Antibody variants against Rpo5

The target is DNA-directed RNA polymerase subunit Rpo5 from an unclassified Pyrobaculum, possibly a single domain of it: MCLGVSRVSLGVKEAVVIPREEAKELLRRLRLRPWQLPWIRSSDPLAQAVGAKPGDVLKIVRESPTAGEFVTYRLVVPG

The starting antibody Fv, numbered sequentially along each chain: VH: QVQLQESGPGLVQPSQSLSITCTVSGFSLTSSFIHWVRQSPGKGLEWLGVISFSGDADYNAAFISRLSISKDNSKSQVFFKMNSLQTNDTAIYFCVRPSPDGLDVRYWGQGTLVTVSA VL: DVLMTQTPLSLPVSLGDQASISCRSSQTLLRIDGHNYLEWYLQKPGQSPKLLIYKASNRLSGVPDRFSGSGSGTDFTLKISRVEAADLGVYYCFQSASDPYTFGGGTKLEIK

Structure prediction before any mutation:
Amino acid sequence: MCLGVSRVSLGVKEAVVIPREEAKELLRRLRLRPWQLPWIRSSDPLAQAVGAKPGDVLKIVRESPTAGEFVTYRLVVPG
Amino acid sequence: QVQLQESGPGLVQPSQSLSITCTVSGFSLTSSFIHWVRQSPGKGLEWLGVISFSGDADYNAAFISRLSISKDNSKSQVFFKMNSLQTNDTAIYFCVRPSPDGLDVRYWGQGTLVTVSA
Amino acid sequence: DVLMTQTPLSLPVSLGDQASISCRSSQTLLRIDGHNYLEWYLQKPGQSPKLLIYKASNRLSGVPDRFSGSGSGTDFTLKISRVEAADLGVYYCFQSASDPYTFGGGTKLEIK
């Protein structure tokens, strides 16, 4: 999936929906199940900006003035 | 207010099946996961499994051969079924919802005691 | 499965004492996002467990500041600076870093 940066939230450099098959492989490599991911609501402005739907895994790249870049993954849940 | 309430049979004979209903209020089952946990004298607190907002369930490997979790979103009910009970399955059974960020087991029902005795 | 070992099993105190409870995990609870997926719960007699601390050190809203959590990786501590009667009960650590989720064996905080 191409980069879906349509809105920059506080500290967010990039946000993109990971395609379902890539998300499965990512979780396998991390030894995580989907229910172990922190949530982001489908109504969240960031999720809406990138067209995320419930069940998607969202990759969020953040940048801070002191820590540099770091990556988080969130499960999109309804709501 | 987020609330969960378990309703179970109380007493079960060995080799029989356990069915517990968790009724929720203050949130929709389409917007959250529900976990199941039990507490017994011999094993303490044990996580048993989870059902997602979509209805997909996942189970602790130790229980997967005899446990099923399902739900009815319109009734706000989650169903827990465990087969082939033995006396060491005597426990208080809880349904539990995570915090809004999904990271913990925050909201617990009061629990229902299930005793397995001949 | 991640083994969660709590010490001590029983912690007798006088009201007003400081209490310290240890939890050690058989695997690191630190995930790639930099957080330790370790929670502390208090269970009072006849009640379900209540969440106190999440991600090792964050107090849940409404939890008094005399409770503090610390630690990283495999070694975690819960401290209670001035024990009150309302603090008595069994404390459990819990990990959500690995499947299956697992609990510690509990530490009973009781009056000596």

All structures and outcomes here are predictions from a structural model, plausible but unconfirmed by measurement.

1. What does heavy-chain D101F do? It comes out behind the starting design in the prediction. Asp101 makes a backbone-to-backbone hydrogen bond with target Trp39, whereas Phe101 finds no lasting contact. That bond does not use the side chain, so aspartate may help by shaping the loop.

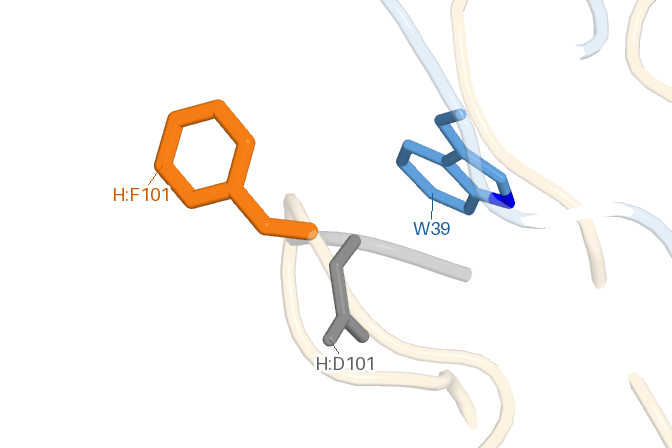
Heavy-chain D101F near target Trp39, with the old side chain gray, the new one orange and target residues blue. The close-ups each come from a single predicted structure, whose polar contacts are dashed; only those that persist from model to model count as bonds in the text.

2. How does heavy-chain D101I fare? The prediction puts it far behind. The model cannot place this variant reliably, so nothing can be said about its contacts. Isoleucine branches close to the backbone and may hinder the loop shape that reaches target Trp39.

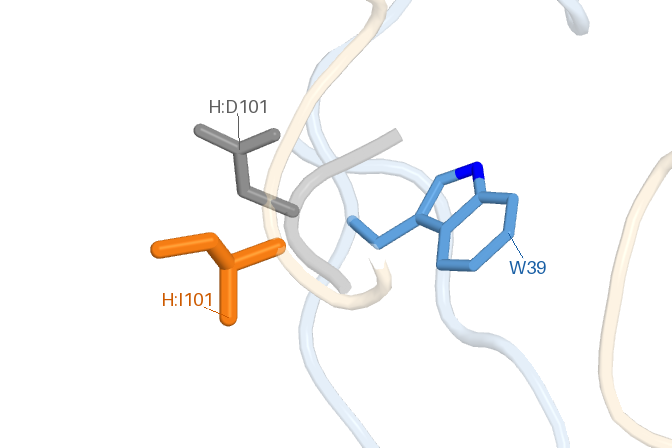
Heavy-chain D101I near target Trp39, overlaid on the earlier design's pose.

3. What happens with heavy-chain T30L and S32K together? They come out far behind, with no dependable predicted arrangement. Thr30 only grazes target Pro78, and Ser32 target Trp39. Longer side chains may crowd this edge, but neither mutation can be blamed individually.

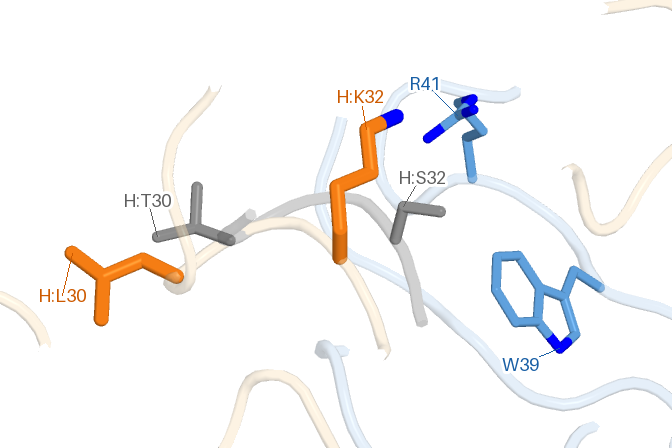
Heavy-chain S32K and T30L, with target Trp39 and Arg41.

4. What about heavy-chain F53L with light-chain A97W? This variant also falls far behind in the prediction, and its placement is uncertain. Phe53 rests against target Pro54, Val77 and Pro78, while Ala97 just brushes target Leu32 and Gln36. Losing the flat ring, adding a bulky one, or both could be responsible.

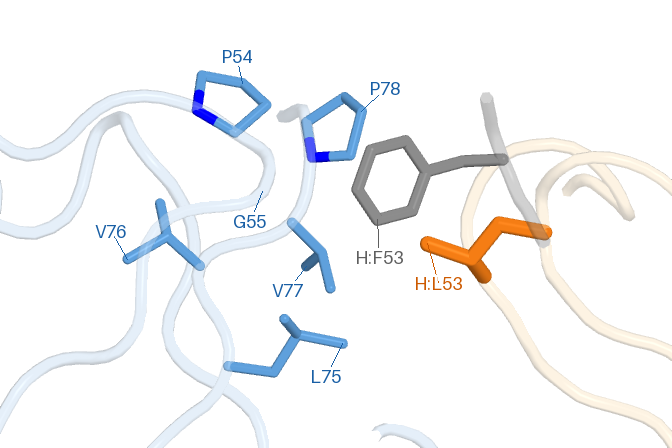
Heavy-chain F53L, with target Pro54, Leu75, Val77 and Pro78.

5. How does heavy-chain F53L do alongside heavy-chain D101L? Again the variant lands far behind, and the model settles on no trustworthy complex. It alters both the ring on the target's proline and valine patch and the residue bonded to target Trp39, so their effects cannot be separated.

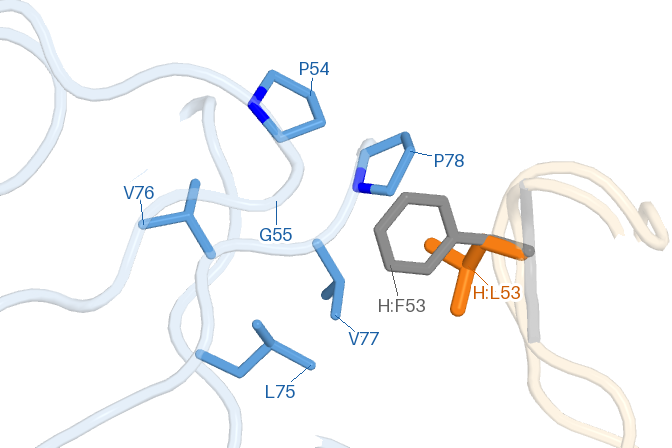
Heavy-chain F53L overlaid on the earlier design's pose, with target Pro54, Val77 and Pro78.

6. What follows from heavy-chain F33Y with light-chain Y101F? The pair comes out far behind in the prediction. Tyr33 still lies against target Trp35, Trp39 and Leu75, and Phe101 keeps the tyrosine's contacts with target Trp35 and Gln36. One ring gains a hydroxyl and the other loses one, but the contacts do not explain the drop.

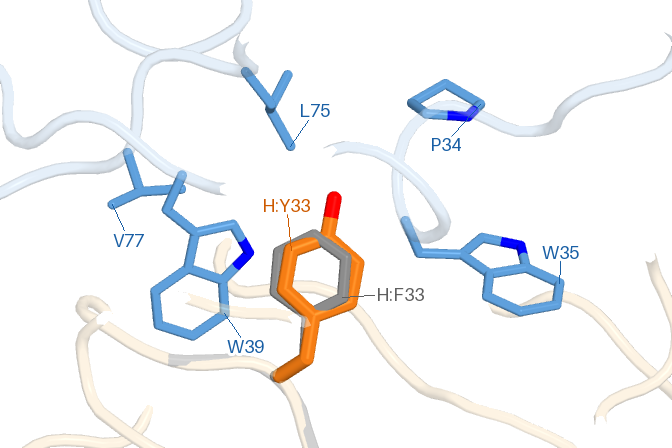
Heavy-chain F33Y, with target Trp35, Trp39 and Leu75.

7. Does heavy-chain L103F make a difference? It comes out about level in the prediction and is not kept. Leucine and phenylalanine both sit against target Pro38, suggesting that either nonpolar side chain serves and the larger ring adds little.

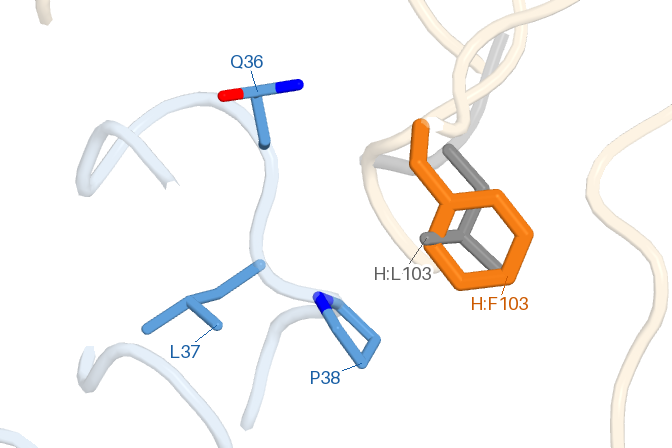
Heavy-chain L103F, with target Gln36, Leu37 and Pro38.

8. Where do heavy-chain P100L and light-chain R31Q leave the design? Behind, according to the prediction. Like the proline, Leu100 only skims target Trp39. Light-chain Arg31 lies along target Leu32 and Gln36 and hydrogen-bonds to the Gln36 backbone, whereas the shorter glutamine holds no stable contact. That loss is a plausible cause, though it is not isolated.

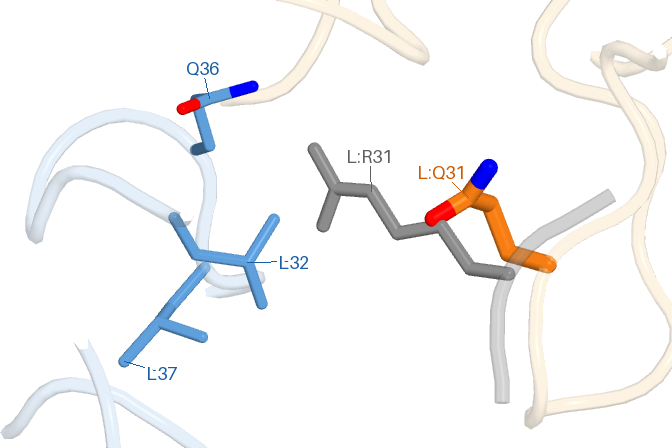
Light-chain R31Q, with target Leu32, Gln36 and Leu37.

9. What does heavy-chain F53I do by itself? It comes out far behind, without a reliable predicted pose. Isoleucine is still hydrophobic, so the patch formed by target Pro54, Val77 and Pro78 seems to need the breadth of an aromatic ring as well.

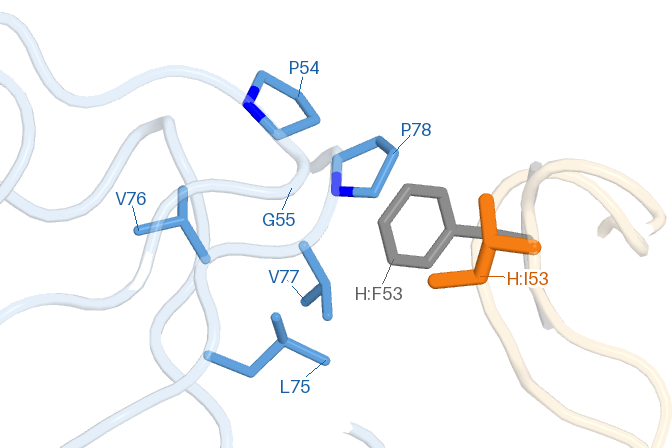
Heavy-chain F53I, with target Pro54, Val77 and Pro78.

10. How do heavy-chain F33L and light-chain Y101N fare? The prediction places them behind. Leu33 keeps target Trp35 and Trp39 but no longer reaches Leu75. Asn101 still touches target Trp35 and now hydrogen-bonds to Gln36, while light-chain Asp99 loses Trp35. The new contacts may not repay the removal of both rings.

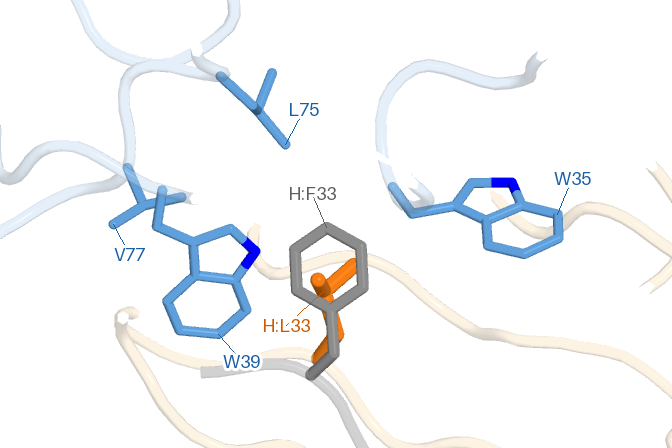
Heavy-chain F33L, with target Trp35, Trp39 and Leu75.

11. And heavy-chain F53R? Far behind is where it comes out, with the model unsure how the partners meet. A flexible, charged arginine is probably a poor substitute for a ring on nonpolar target Pro54, Val77 and Pro78.

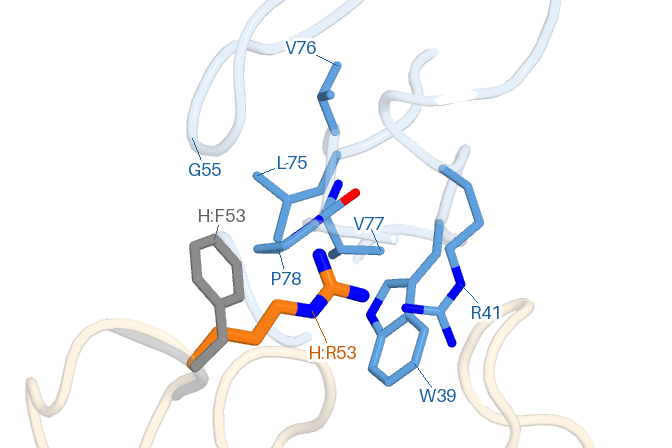
Heavy-chain F53R overlaid on the earlier design's pose, with target Arg41, Val77 and Pro78.

12. What comes of heavy-chain S32K with light-chain Y37T? The variant ends up far behind in the prediction and cannot be placed with confidence. Ser32 and Tyr37 make only glancing contact with target Trp39 and Pro38, respectively. Both S32K variants do poorly, perhaps because lysine adds positive charge near target Arg41, but it is never tried alone.

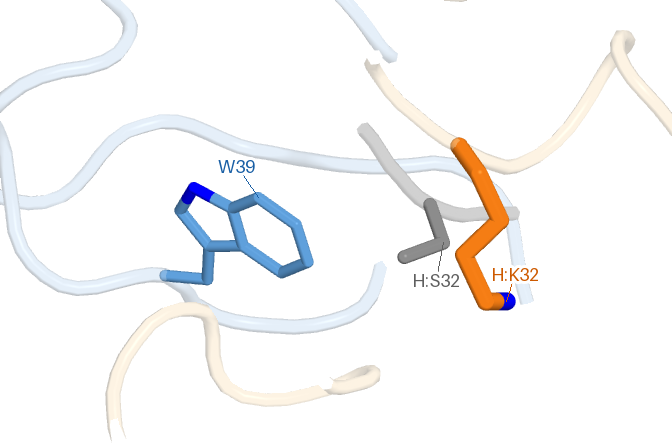
Heavy-chain S32K near target Trp39.

13. What is the effect of light-chain R31K? It comes out far behind in the prediction. Lysine keeps target Leu32, but trades arginine's packing and backbone bond at Gln36 for hydrogen bonds to Gln36 and the backbone of the target's own Arg31. Heavy-chain Phe53 also loses target Pro54, and heavy-chain Asp101 its bond to Trp39. Arginine's broad tip may help set the whole pose in a way that charge alone cannot.

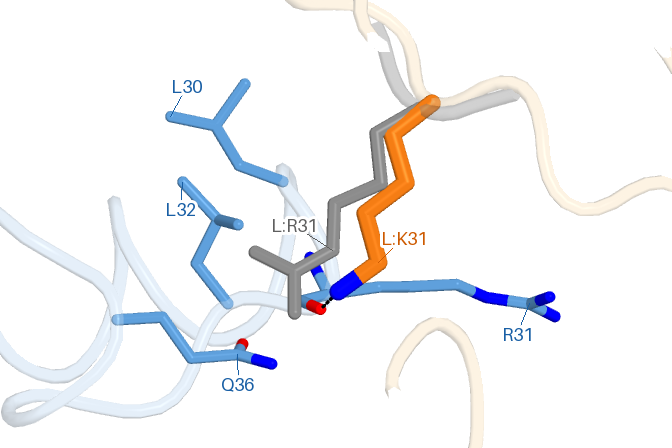
Light-chain R31K, with the old binder overlaid on the new pose beside target Leu30, Arg31, Leu32 and Gln36.

14. How do heavy-chain T30S and P100D fare together? They come out ahead in the prediction, and this variant becomes the current lead. Ser30 grazes target Pro78 as threonine did. Where Pro100 hardly met target Arg41, Asp100 forms a salt bridge with it. The negative charge may also offset nearby heavy-chain Arg97, although neither mutation is tested separately.

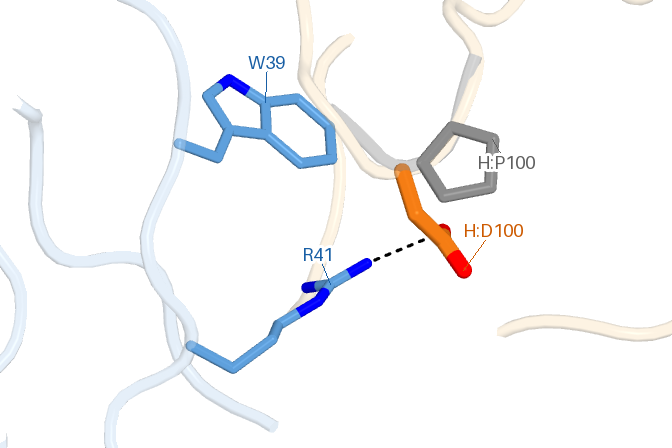
Heavy-chain P100D, with target Trp39 and Arg41.

15. What do heavy-chain F53Y and light-chain Y101R bring? The prediction leaves them behind the current lead. Tyr53 keeps target Val77 and Pro78 and bonds to the Gly55 backbone, but loses Pro54. Arg101 bonds to the backbone of target Trp35, giving up tyrosine's packing on Trp35 and Gln36, and heavy-chain Trp47 loses Trp35 too. The new bonds may be worth less than the lost packing.

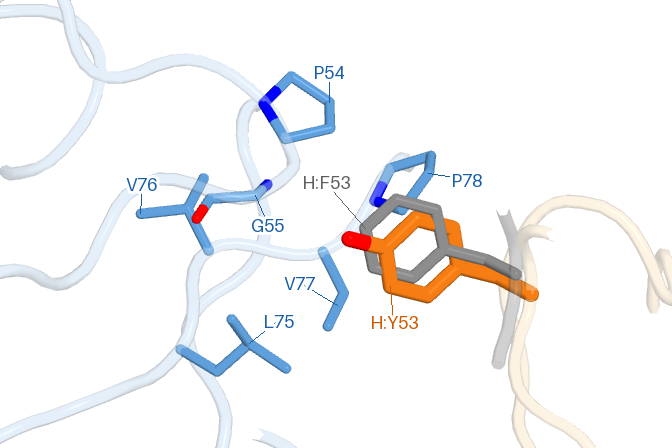
Heavy-chain F53Y, with target Pro54, Gly55, Val77 and Pro78.

16. What does heavy-chain F33H change? It comes out ahead in the prediction and becomes the current lead. Histidine gives up target Leu75, but stays against Trp35 and Trp39 and adds a hydrogen bond to Trp39. Heavy-chain His35 now meets target Trp35 as well. A compact, polar ring seems to suit this spot, even though heavy-chain Asp101 loses its Trp39 bond and Leu103 its contact with target Pro38.

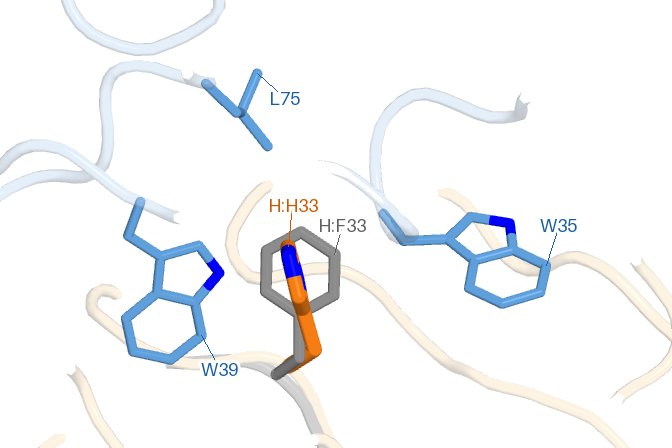
Heavy-chain F33H, with target Trp35, Trp39 and Leu75.

17. What about heavy-chain D104S with light-chain I32Y? This pair comes out ahead in the prediction and is kept. Asp104 only brushed target Trp35 and Gln36, and serine makes no lasting contact. Tyr32 retains isoleucine's contacts with target Leu30 and Tyr73, extends to Leu32 and Thr72, and hydrogen-bonds to the Tyr73 backbone. Heavy-chain Asp101 and Leu103 regain their contacts, while Asp100 loses its salt bridge. Tyrosine's wider reach is a likely contributor, but D104S may matter too.

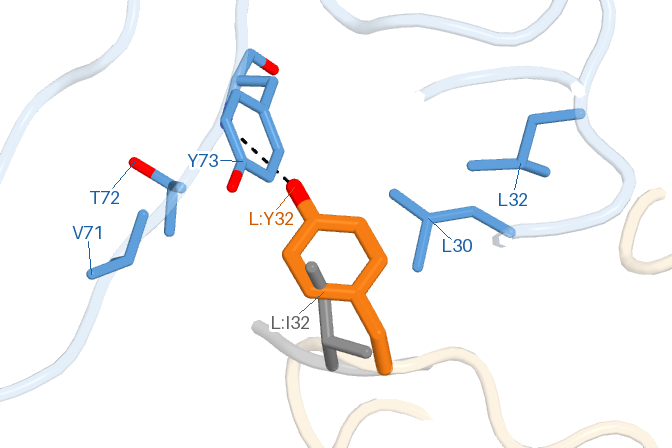
Light-chain I32Y, with target Leu30, Leu32, Thr72 and Tyr73.

The best design overall carries heavy-chain T30S, F33H, P100D and D104S with light-chain I32Y. It comes out far ahead of the start, with a confidently predicted interface: VH: QVQLQESGPGLVQPSQSLSITCTVSGFSLSSSHIHWVRQSPGKGLEWLGVISFSGDADYNAAFISRLSISKDNSKSQVFFKMNSLQTNDTAIYFCVRPSDDGLSVRYWGQGTLVTVSA VL: DVLMTQTPLSLPVSLGDQASISCRSSQTLLRYDGHNYLEWYLQKPGQSPKLLIYKASNRLSGVPDRFSGSGSGTDFTLKISRVEAADLGVYYCFQSASDPYTFGGGTKLEIK

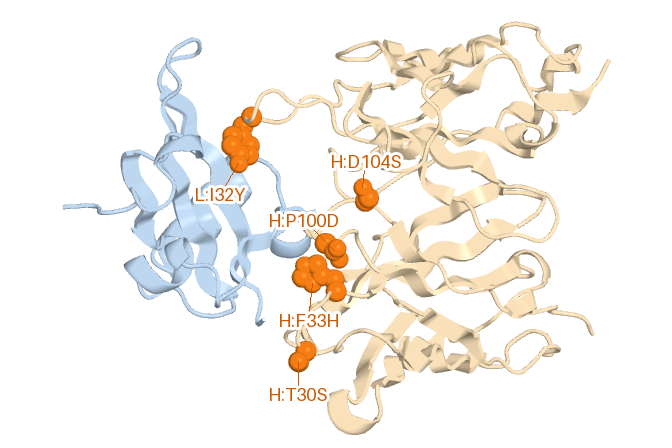
The final complex, with the target pale blue, the binder pale orange and the changed side chains as orange spheres.

What does this target want from a binder? The predictions favor rings around target Trp35, supplied by heavy-chain His33, His35 and Trp47 and light-chain Tyr101, with His33 also hydrogen-bonding to target Trp39. Heavy-chain Asp58 bonds to target Trp35 and pairs with Arg33. They favor phenylalanine at heavy-chain 53 for the proline and valine patch, aspartate at heavy-chain 101, and arginine at light-chain 31 beside target Gln36. Heavy-chain 103 accepts leucine or phenylalanine.

Tyrosine at light-chain 32 and aspartate at heavy-chain 100 also appear favored, though each arrives with another mutation and the Asp100 salt bridge does not persist. The predictions argue against non-aromatic residues at heavy-chain 53, large hydrophobic ones at heavy-chain 101 and lysine at light-chain 31. Less directly, they discourage lysine at heavy-chain 32 and replacing light-chain Tyr101.